Mutating an antibody Fv against a glycosyl hydrolase sugar-binding domain

The target is a glycosyl hydrolases family 2 sugar binding domain-containing protein from Planctomycetota.

Target sequence: MDRHRIYLRQPWIVSESREGKILQRRFHTPSGLTDRSRVWLILESVPAPADVQLNGRMISLEENRPNGGDQSVYRADITDLLDTSSNLVIIRFHFREASSQFGSVRKGSEELPGVGGKVYLEIWET

Starting Fv, with heavy chain (HC) and light chain (LC) each numbered sequentially: VH: EVQLVESGGGLIQPGGSLRLSCSASEFIFSNSIMTWVRQAPGKGLEWVSIIFFGGNTNYADSVKGRFSISRDDSRNTLYLQMNSLRAEDTAVYYCAREHLGDDPDSVDFGLGIWGQGTMVTVSS VL: QSALTQPPSASGSPGQSVTISCTGTRSDVGDYNYLSWYQQHPGKAPKLIISEVSKRPSGVPARFSGSKSGNRASLTVSGLQTEDEADYYCSSYDLFSNKGVFGTGTKVTVL

Backbone model:
């Protein structure tokens, strides 16, 4: 019953824009996928993302708010969007705050630098 | 030495088709974002199309539906299939590879390596 | 398509500074940092000289610098040399439209 998770751990490349923070990360396509595998992109405990792009395509996320809207889980089935080997995910968050998040990268951490929350792949076998 | 070499340009009549090739040497082609850029004689640079690592693509509105970008990673080759050619498609066509900065995980969408171009002339 | 707006020409004497503007919108210049500058000598392919607004690729002289404010990016060539006579283009990748765009180009003349 357990699903396999692959966390997109730091490092994430963080930049600031006029409209907020932009995070990007390359990741390898999971090994061992079959025609029965489904791969979900999960954003857990993050602010509402403004834009999420995978491999040059804007993607739509399903939102869940299991704790009355204080914590959100955003997810999408990305199985048919994965590259054969290497992928690029880009996430923009709507922050209009004074710059305060320099140097927040902690290698290997599951948490998004300067934003909090986690991003992972969840692999389902059918 | 990393090189990109375009080929397949030439003279074609309006409504015709042409396929451009861009051969890559000395790098891992399958990990690279690739772009076609064109330049009409005496004019500026015009972005044409992009292809991502696994074949996700986008096109300029001026060529969408007529041009098709593709890649063959086993041959380190990028293609541009051009159909329904028009006089305004006359240009030097460049292929370009993404810039690889100090951080290989970072994508800045810069075009770091360029071929020398191949000329396409659409004329009756 | 909406090309990024550049002045058609700029000039300076050797040793002077020249600044070239590149004006776009929030979605192509303002909100993201995927802006780059290219130098093109006659009959040659373009060469990347600035990436990510202000970063110089290896081998590009320090006299080339980039910046932006709002929807306007700038390329400055300080200590102008005769070999800097060329056409200069800005370019951006707009994540909202998933398309690249080039500026209209600026011919720099060294007097």
């Amino acid at each position: 019953m357990d699903r396999h998770r692959i966390y997109l751990r730091q490092p994430w490349i963080v930049s600031e824009s006029r409209e907020g923070k932009i995070l990007q990360r390359r990741f390898h396509t999971p090994s061992g996928l079959t025609d029965r595998s489904r791969v979900w992109l999960i954003l857990e405990s993050v602010p509402a993302p403004a834009d999420v792009q995978l491999n040059g395509r804007m993607i739509s996320l399903e939102e869940n708010r299991p704790n009355g809207g204080d914590q959100s889980v955003y997810r999408a089935d990305i199985t048919d969007l994965l590259d054969t080997s290497s992928n690029l995910v880009i996430i923009r968050f709507h922050f209009r705050e004074a710059s305060s998040q320099f140097g927040s990268v902690r290698k290997g951490s599951e948490e998004l630098p300067g934003v909090g929350g986690k991003v992972y792949l969840e692999i389902w076998e059918t | 030495e990393v090189q990109l070499v375009e080929s397949g340009g030439g003279l074609i009549q309006p409504g015709g088709s042409l396929r451009l090739s861009c051969s890559a040497s000395e790098f891992i082609f399958s990990n690279s974002i690739m772009t076609w850029v064109r330049q009409a004689p005496g004019k500026g640079l015009e972005w044409v199309s992009i292809i991502f690592f696994g074949g996700n693509t986008n096109y300029a509105d001026s060529v969408k539906g007529r041009f098709s970008i593709s890649r063959d990673d086993s041959r380190n080759t990028l293609y541009l299939q051009m159909n329904s050619l028009r006089a305004e498609d006359t240009a030097v066509y460049y292929c370009a590879r993404e810039h690889l900065g100090d951080d290989p995980d970072s994508v800045d969408f810069g075009l770091g390596i360029w071929g020398q171009g191949t000329m396409v002339t659409v004329s009756s | 398509q909406s090309a990024l707006t550049q002045p058609p020409s700029a000039s300076g004497s050797p040793g002077q500074s020249v600044t070239i503007s590149c004006t776009g919108t929030r979605s192509d210049v303002g909100d993201y940092n995927y802006l780059s500058w290219y130098q093109q000598h006659p009959g040659k392919a373009p060469k990347l000289i600035i990436s990510e607004v202000s970063k110089r690729p290896s081998g590009v002289p320090a006299r080339f610098s980039g910046s932006k404010s709002g929807n306007r990016a700038s390329l400055t060539v300080s200590g102008l040399q005769t070999e800097d006579e060329a056409d200069y283009y800005c370019s951006s990748y707009d994540l909202f439209s998933n398309k690249g765009v080039f500026g209209t180009g600026t011919k720099v003349t060294v007097l």

All structures and binding changes here are computed by a model, not measured.

The first variant changes HC Asn31 to Leu, LC Asp31 to His and LC Asn98 to Ser. HC Asn31 hydrogen-bonds through its backbone to target Arg26, LC Asp31 forms a salt bridge with target Arg18 and contacts Ser17 and Glu19, and LC Asn98 hydrogen-bonds to target Gln53. Predicted binding is weaker, so the starting design remains the current lead. The model cannot place the variant reliably, though removing the charge opposite Arg18 is one plausible cost.

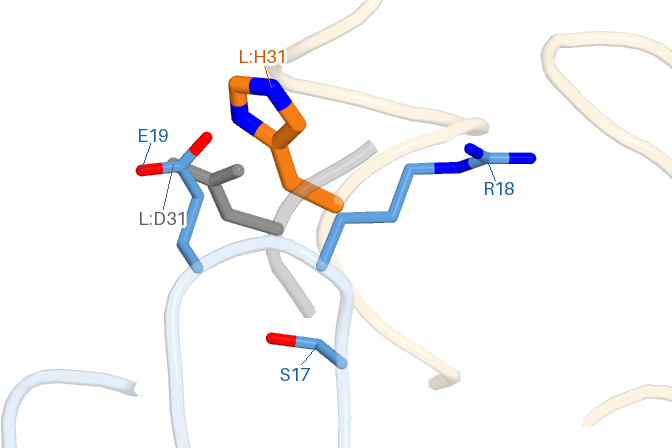
LC Asp31 to His near target Ser17, Arg18 and Glu19, with the old side chain gray, the new one orange and target residues blue. Only one of the repeated predictions is pictured each time, with dashes for its possible hydrogen bonds; some don't hold up in repeat predictions, and the text doesn't count them.

Next come HC Ser30 to Asn, HC Asn56 to Gln and HC Val107 to Gln. Ser30 has no steady contact, Asn56 hydrogen-bonds to target Arg57 and the Asn55 backbone, and Val107 rests on target Leu88 while its backbone bonds to Gln24. The calculation disfavors this set, and no dependable pose emerges. A longer amide may overshoot Asn56's partners, and polar Gln may suit Leu88 poorly.

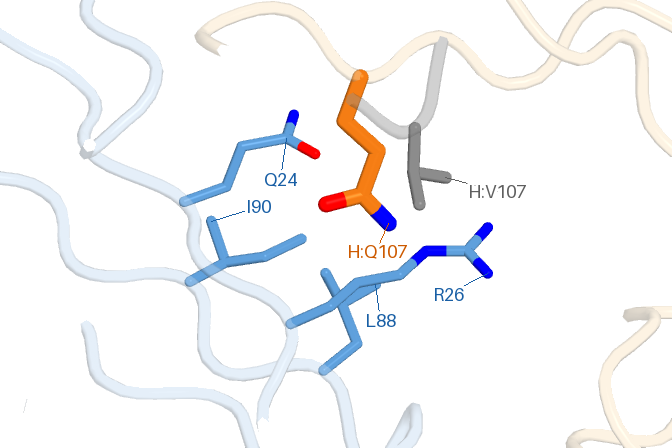
HC Val107 to Gln, superposed on the earlier pose, with target Gln24, Arg26, Leu88 and Ile90.

Another variant pairs HC Val107 to Leu with LC Asn33 to Phe, at a residue that hydrogen-bonds to the backbone of target Glu16. It underperforms in silico. Its placement is uncertain, but Phe has no polar group to replace Asn's bond, and Leu, although hydrophobic, branches differently from Val.

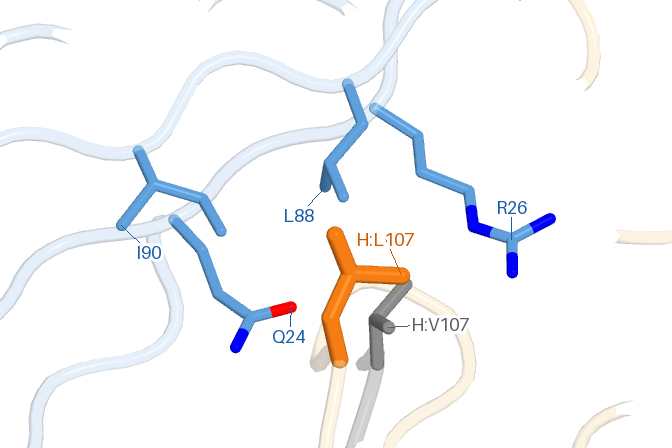
HC Val107 to Leu, superposed on the earlier pose, with target Gln24, Arg26, Leu88 and Ile90.

HC Phe53 to Tyr is tried with HC Asn56 to Gln and LC Leu95 to Asn. Phe53 lies against target Arg26, Asp83, Ser86, Asn87 and Leu88, and Leu95 against target Ile90. The modelled interface deteriorates, with no trustworthy pose to inspect. Gln56 has now featured in two setbacks, although losing Leu95's hydrophobic contact could matter as much.

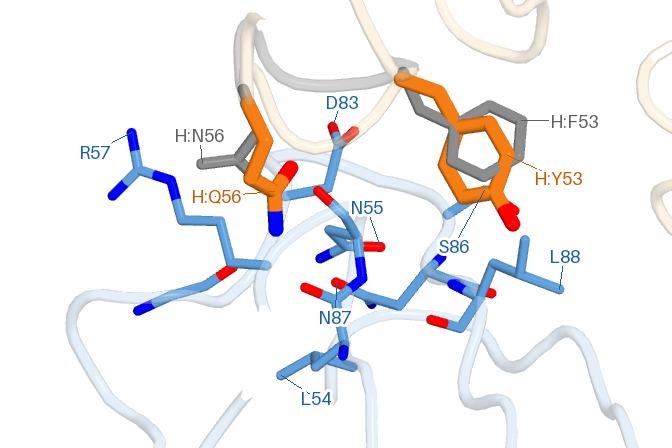
HC Phe53 to Tyr and HC Asn56 to Gln, superposed on the earlier pose, with target Asn55, Arg57, Asp83 and Leu88.

The next variant combines HC Phe53 to Tyr with HC Pro104 to Trp and HC Asp105 to Glu in CDR-H3. Pro104 only grazes target Arg26, and Asp105 only brushes target Ile13, Gln24 and Arg26. Predicted binding is much stronger, and this becomes the current lead. Tyr53 keeps the ring's packing and adds a hydrogen bond to Arg26. Trp104 covers target Arg26, Phe27 and His28, while Glu105 lies against target Pro11 and Arg25 and pairs backbone to backbone with Arg26. Nearby, HC Asp103 gains a salt bridge to target Lys107. The loop probably now grips a strand it only skimmed before, but the credit cannot be divided among the mutations.

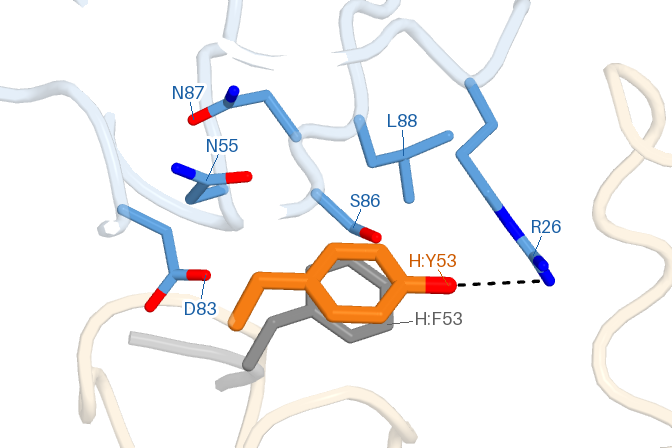
HC Phe53 to Tyr with target Arg26, Asp83, Ser86, Asn87 and Leu88.

On this background, HC Asn31 goes to Leu, LC Asn33 to His and LC Glu52 to Met. Here Asn31 hydrogen-bonds to target Ser85, Asn33 bonds to target Ser15 and the Val14 backbone, and Glu52 touches target Ile13. The variant is strongly disfavored by the calculation. Leu31 hardly reaches the target, His33 merely leans on Ser15, and Met52 has no stable partner. The Lys107 salt bridge also goes, so lost polar contacts are a likely cause.

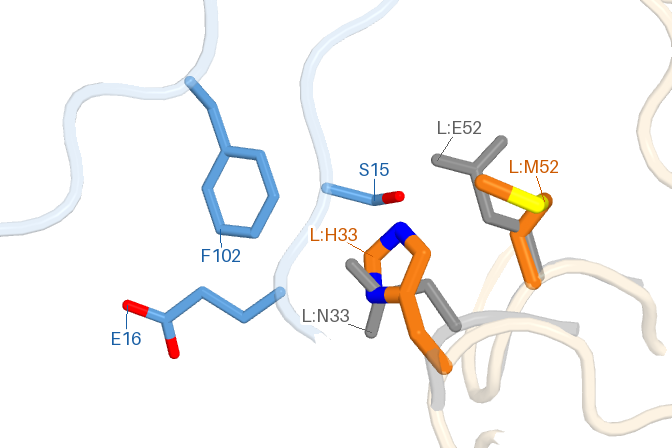
LC Asn33 to His and LC Glu52 to Met, with the earlier binder superposed on the new pose, near target Ser15 and Glu16.

HC His99 to Gln, at a position with no steady contact, accompanies HC Trp104 to Pro and HC Glu105 to Asp, which restore the original residues along target Arg25 to His28. The modelled interface deteriorates sharply, and the pose becomes unreliable. Since Tyr53 is still present, the earlier gain probably needs the CDR-H3 pair, although Gln99 may contribute to the drop.

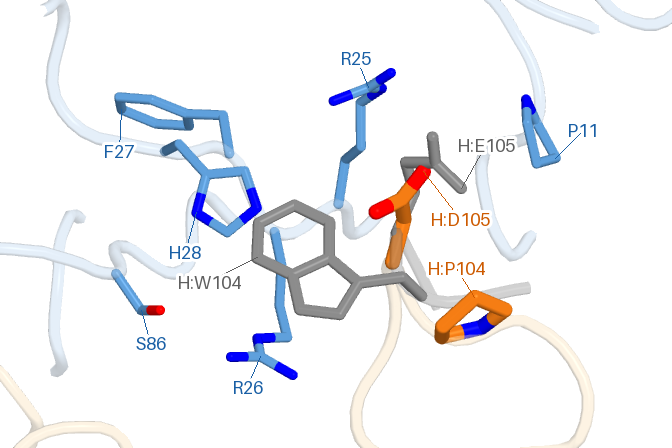
HC Trp104 to Pro and HC Glu105 to Asp with target Pro11, Arg25, Arg26, Phe27 and His28.

The following mutations are HC Phe52 to Asp, HC Ser106 to Phe and LC Asn98 to Leu. Phe52 sits on target Asn55 and Gly56, Ser106 touches target Ile13, and Asn98 now bonds to the Gly56 backbone. This variant underperforms badly in silico. With no credible pose, one can only suspect that Asp forfeits the ring's packing, Phe crowds a small site, or Leu leaves a backbone group unpaired.

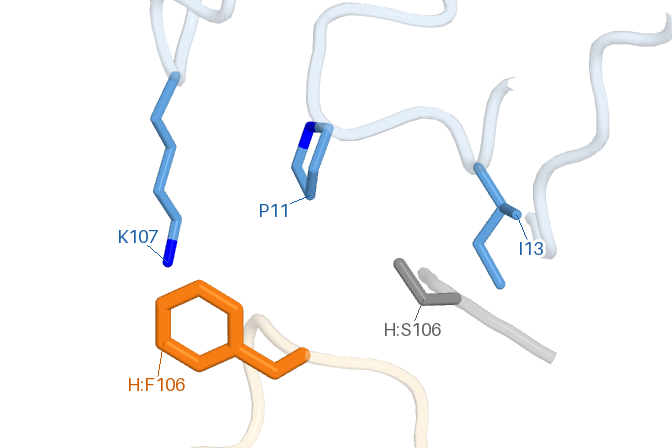
HC Ser106 to Phe, superposed on the earlier pose, with target Pro11, Ile13 and Lys107.

HC Ile33 to Trp comes with LC Phe96 to Tyr and LC Asn98 to Gly. Ile33 just reaches target Leu88, Phe96 has no steady partner in the current lead, and Asn98 holds its bond to target Gly56. Predicted binding is far weaker, and the model settles on no clear arrangement. Trp may be too bulky here, and Gly removes the amide while loosening CDR-L3.

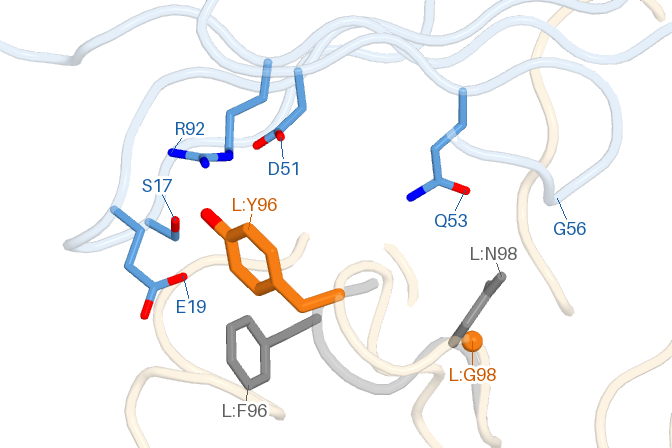
LC Phe96 to Tyr and LC Asn98 to Gly, superposed on the earlier pose, with target Asp51, Gln53, Gly56 and Arg92.

Next, LC Glu52 to Leu alters the residue against target Ile13, and LC Phe96 to Trp enlarges the unengaged ring. The calculation favors the pair, which becomes the current lead. Leu52 stays on Ile13, and Trp96 spreads over target Asp51, Gln53, Met58, Ile90 and Arg92, although some CDR-L1 contacts fade. Either the new packing or a better match to Ile13 could be responsible. Met52 did not hold that contact, so shape may matter as well as hydrophobicity.

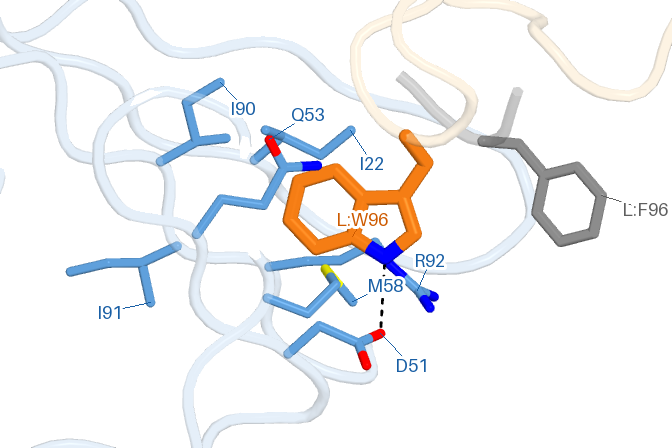
LC Phe96 to Trp with target Asp51, Gln53, Met58, Ile90 and Arg92.

HC Ile28 to Thr is then combined with LC Tyr34 to Asn and LC Trp96 to Leu. Ile28 has no steady contact, Tyr34 hydrogen-bonds to target Gln24, and Trp96 covers the patch just described. The modelled interface improves, and the variant takes over as the current lead. Thr28 remains unengaged, Asn34 keeps the Gln24 bond, and Leu96 packs only against target Arg92. LC Tyr32 regains target Ile22, LC Asn33 regains the Val14 backbone, and HC Phe52 reaches target Leu88. Smaller side chains may let neighboring loops settle, and Trp's broad footprint seems dispensable.

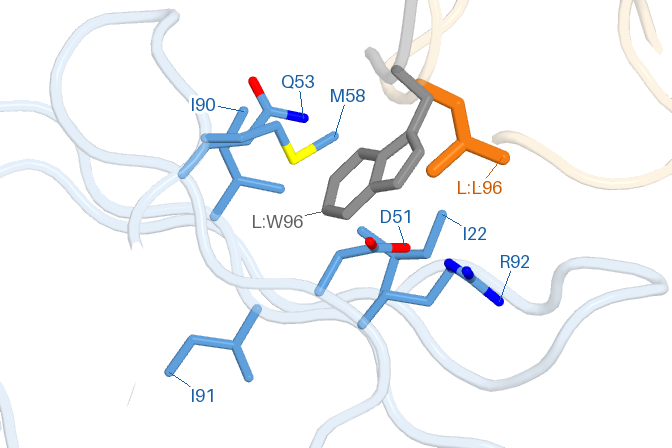
LC Trp96 to Leu with target Asp51, Gln53, Met58, Ile90 and Arg92.

The next set is HC Tyr53 to Phe, HC Glu98 to Pro and HC Asp103 to Glu. Tyr53 hydrogen-bonds to target Arg26, Glu98 forms a salt bridge with that same arginine, and Asp103 pairs with target Lys107. Predicted binding is much weaker. Glu103 preserves its salt bridge and Phe53 most of its packing, but both polar links to Arg26 vanish. Leaving that charge without these partners is the likeliest cost, and Pro may also distort the base of CDR-H3.

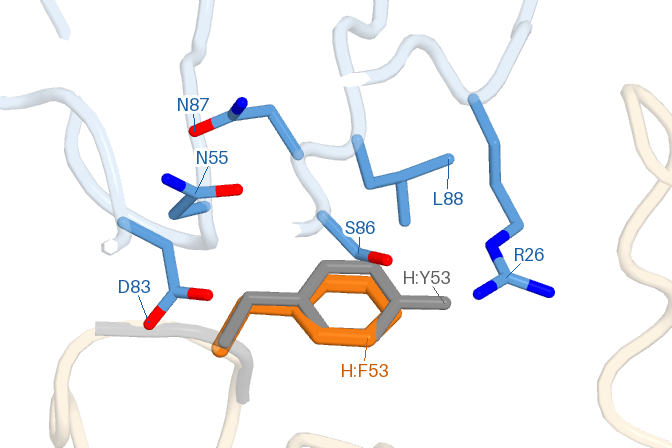
HC Tyr53 to Phe with target Arg26, Asn55, Asp83 and Leu88.

HC Trp104 to Tyr and HC Glu105 to Asp shrink the residues lying on target Pro11 and Arg25 to His28 while keeping their chemical classes. The result underperforms in silico. Both new residues make backbone hydrogen bonds to Arg26, but their packing is gone, as are the salt bridges from HC Glu98 and HC Asp103. Side-chain size and reach appear to matter along this strand.

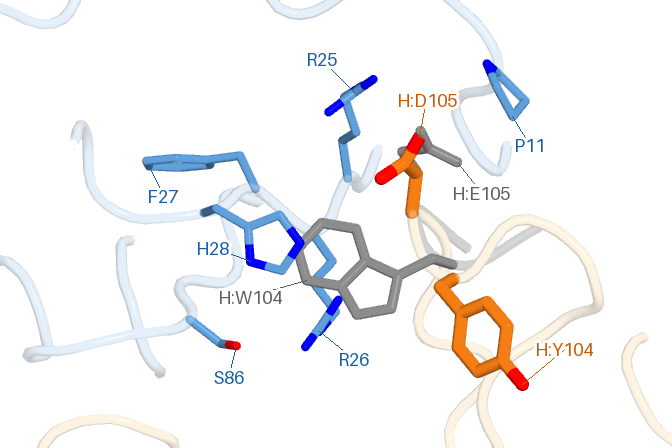
HC Trp104 to Tyr and HC Glu105 to Asp with target Pro11, Arg25, Arg26, Phe27 and His28.

Another variant carries HC Val107 to Trp, HC Phe109 to Gln and LC Asn34 to Leu. Val107 touches target Gln24, Arg26 and Leu88, Phe109 also rests on Leu88, and Asn34 bonds to Gln24. It is disfavored by the calculation. Trp107 keeps Val's contacts and adds packing on Gln24, but Gln109 disengages and Leu34 makes only glancing contact. The added bulk apparently cannot offset the lost ring and hydrogen bond.

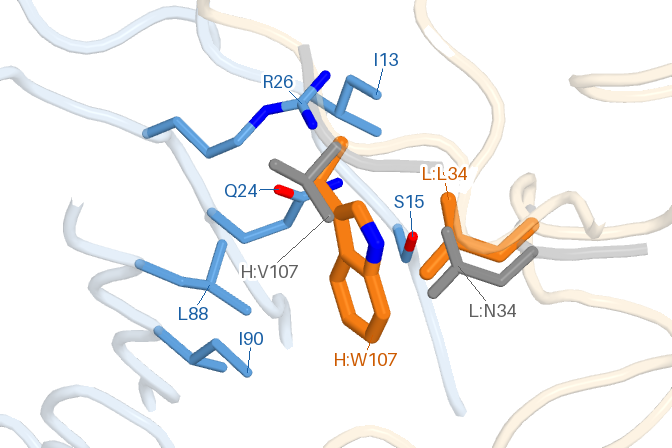
HC Val107 to Trp and LC Asn34 to Leu with target Ser15, Gln24, Arg26 and Leu88.

HC Phe52 to Asn and HC Asn56 to Leu exchange polar and nonpolar character within CDR-H2. Phe52 lies on target Asn55, Gly56 and Leu88, while Asn56 hydrogen-bonds to target Asn55 and Arg57. The modelled interface deteriorates severely. Asn52 scarcely meets the target, Leu56 packs on Gly56 and Arg57 without bonding, and several LC hydrogen bonds disappear. This target loop seems to need the ring and the amide in their original places.

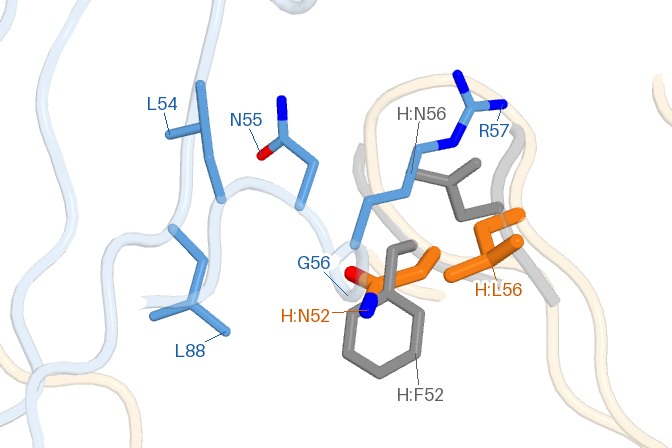
HC Phe52 to Asn and HC Asn56 to Leu with target Asn55, Gly56, Arg57 and Leu88.

HC Tyr53 to Phe, which removes the hydroxyl beside target Arg26, is paired with LC Leu96 to Phe, at the residue against target Arg92. Predicted binding is far weaker. Phe96 extends to target Ile22, Asp51, Met58 and Ile90, but Phe53 loses Arg26 and Asn55, and LC Asn98 releases target Gln53. Both variants that revert Tyr53 fare badly, which suggests the hydroxyl matters, though neither isolates it.

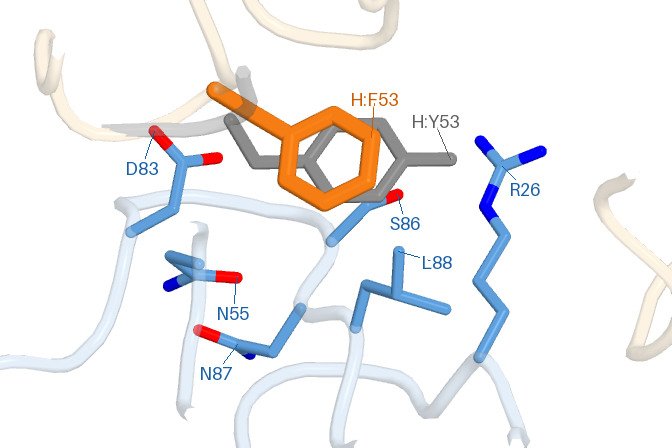
HC Tyr53 to Phe with target Arg26, Asp83, Ser86, Asn87 and Leu88.

The best design is therefore the current lead, carrying HC Ile28 to Thr, HC Phe53 to Tyr, HC Pro104 to Trp, HC Asp105 to Glu, LC Tyr34 to Asn, LC Glu52 to Leu and LC Phe96 to Leu. Its predicted binding is much stronger than at the start, and its interface is confidently modelled.

Final sequence: VH: EVQLVESGGGLIQPGGSLRLSCSASEFTFSNSIMTWVRQAPGKGLEWVSIIFYGGNTNYADSVKGRFSISRDDSRNTLYLQMNSLRAEDTAVYYCAREHLGDDWESVDFGLGIWGQGTMVTVSS VL: QSALTQPPSASGSPGQSVTISCTGTRSDVGDYNNLSWYQQHPGKAPKLIISLVSKRPSGVPARFSGSKSGNRASLTVSGLQTEDEADYYCSSYDLLSNKGVFGTGTKVTVL

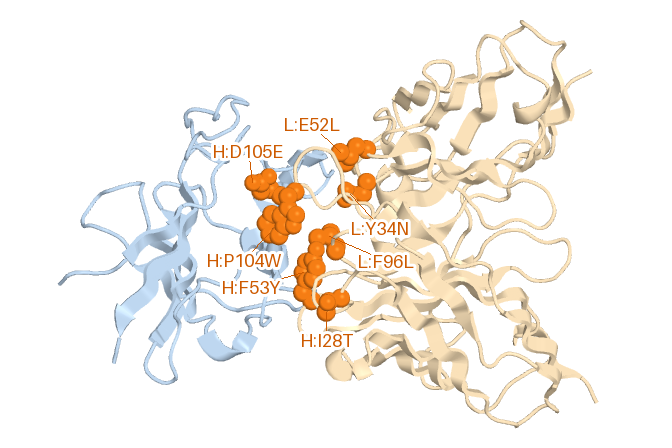
The final complex, with the target pale blue, the binder pale orange and side chains that differ from the start as orange spheres.

The predictions favor a binder that surrounds target Arg26, with a hydroxyl-bearing ring at HC Tyr53, an acid at HC Glu98, a large aromatic at HC Trp104 and a long side chain with backbone pairing at HC Glu105. An acid at HC position 103 meets target Lys107. Target Leu88 suits the hydrophobic HC Phe52, Val107 and Phe109, while target Ile13 accepts the small HC Ser106 and the aliphatic LC Leu52. Short amides fit the polar edges: HC Asn31 at target Ser85, HC Asn56 at Asn55 and Arg57, LC Asn33 at Val14 and Ser15, LC Asn34 at Gln24, and LC Asn98 at Gln53. Leucines at LC positions 95 and 96 suffice against target Ile22 and Arg92.

Because mutations always came in groups, these preferences are inferences. The predictions argue against replacing those amides with hydrophobic residues, making the aromatic contacts polar, shrinking HC positions 104 and 105, or seeking broader packing at the expense of the bonds to target Arg26.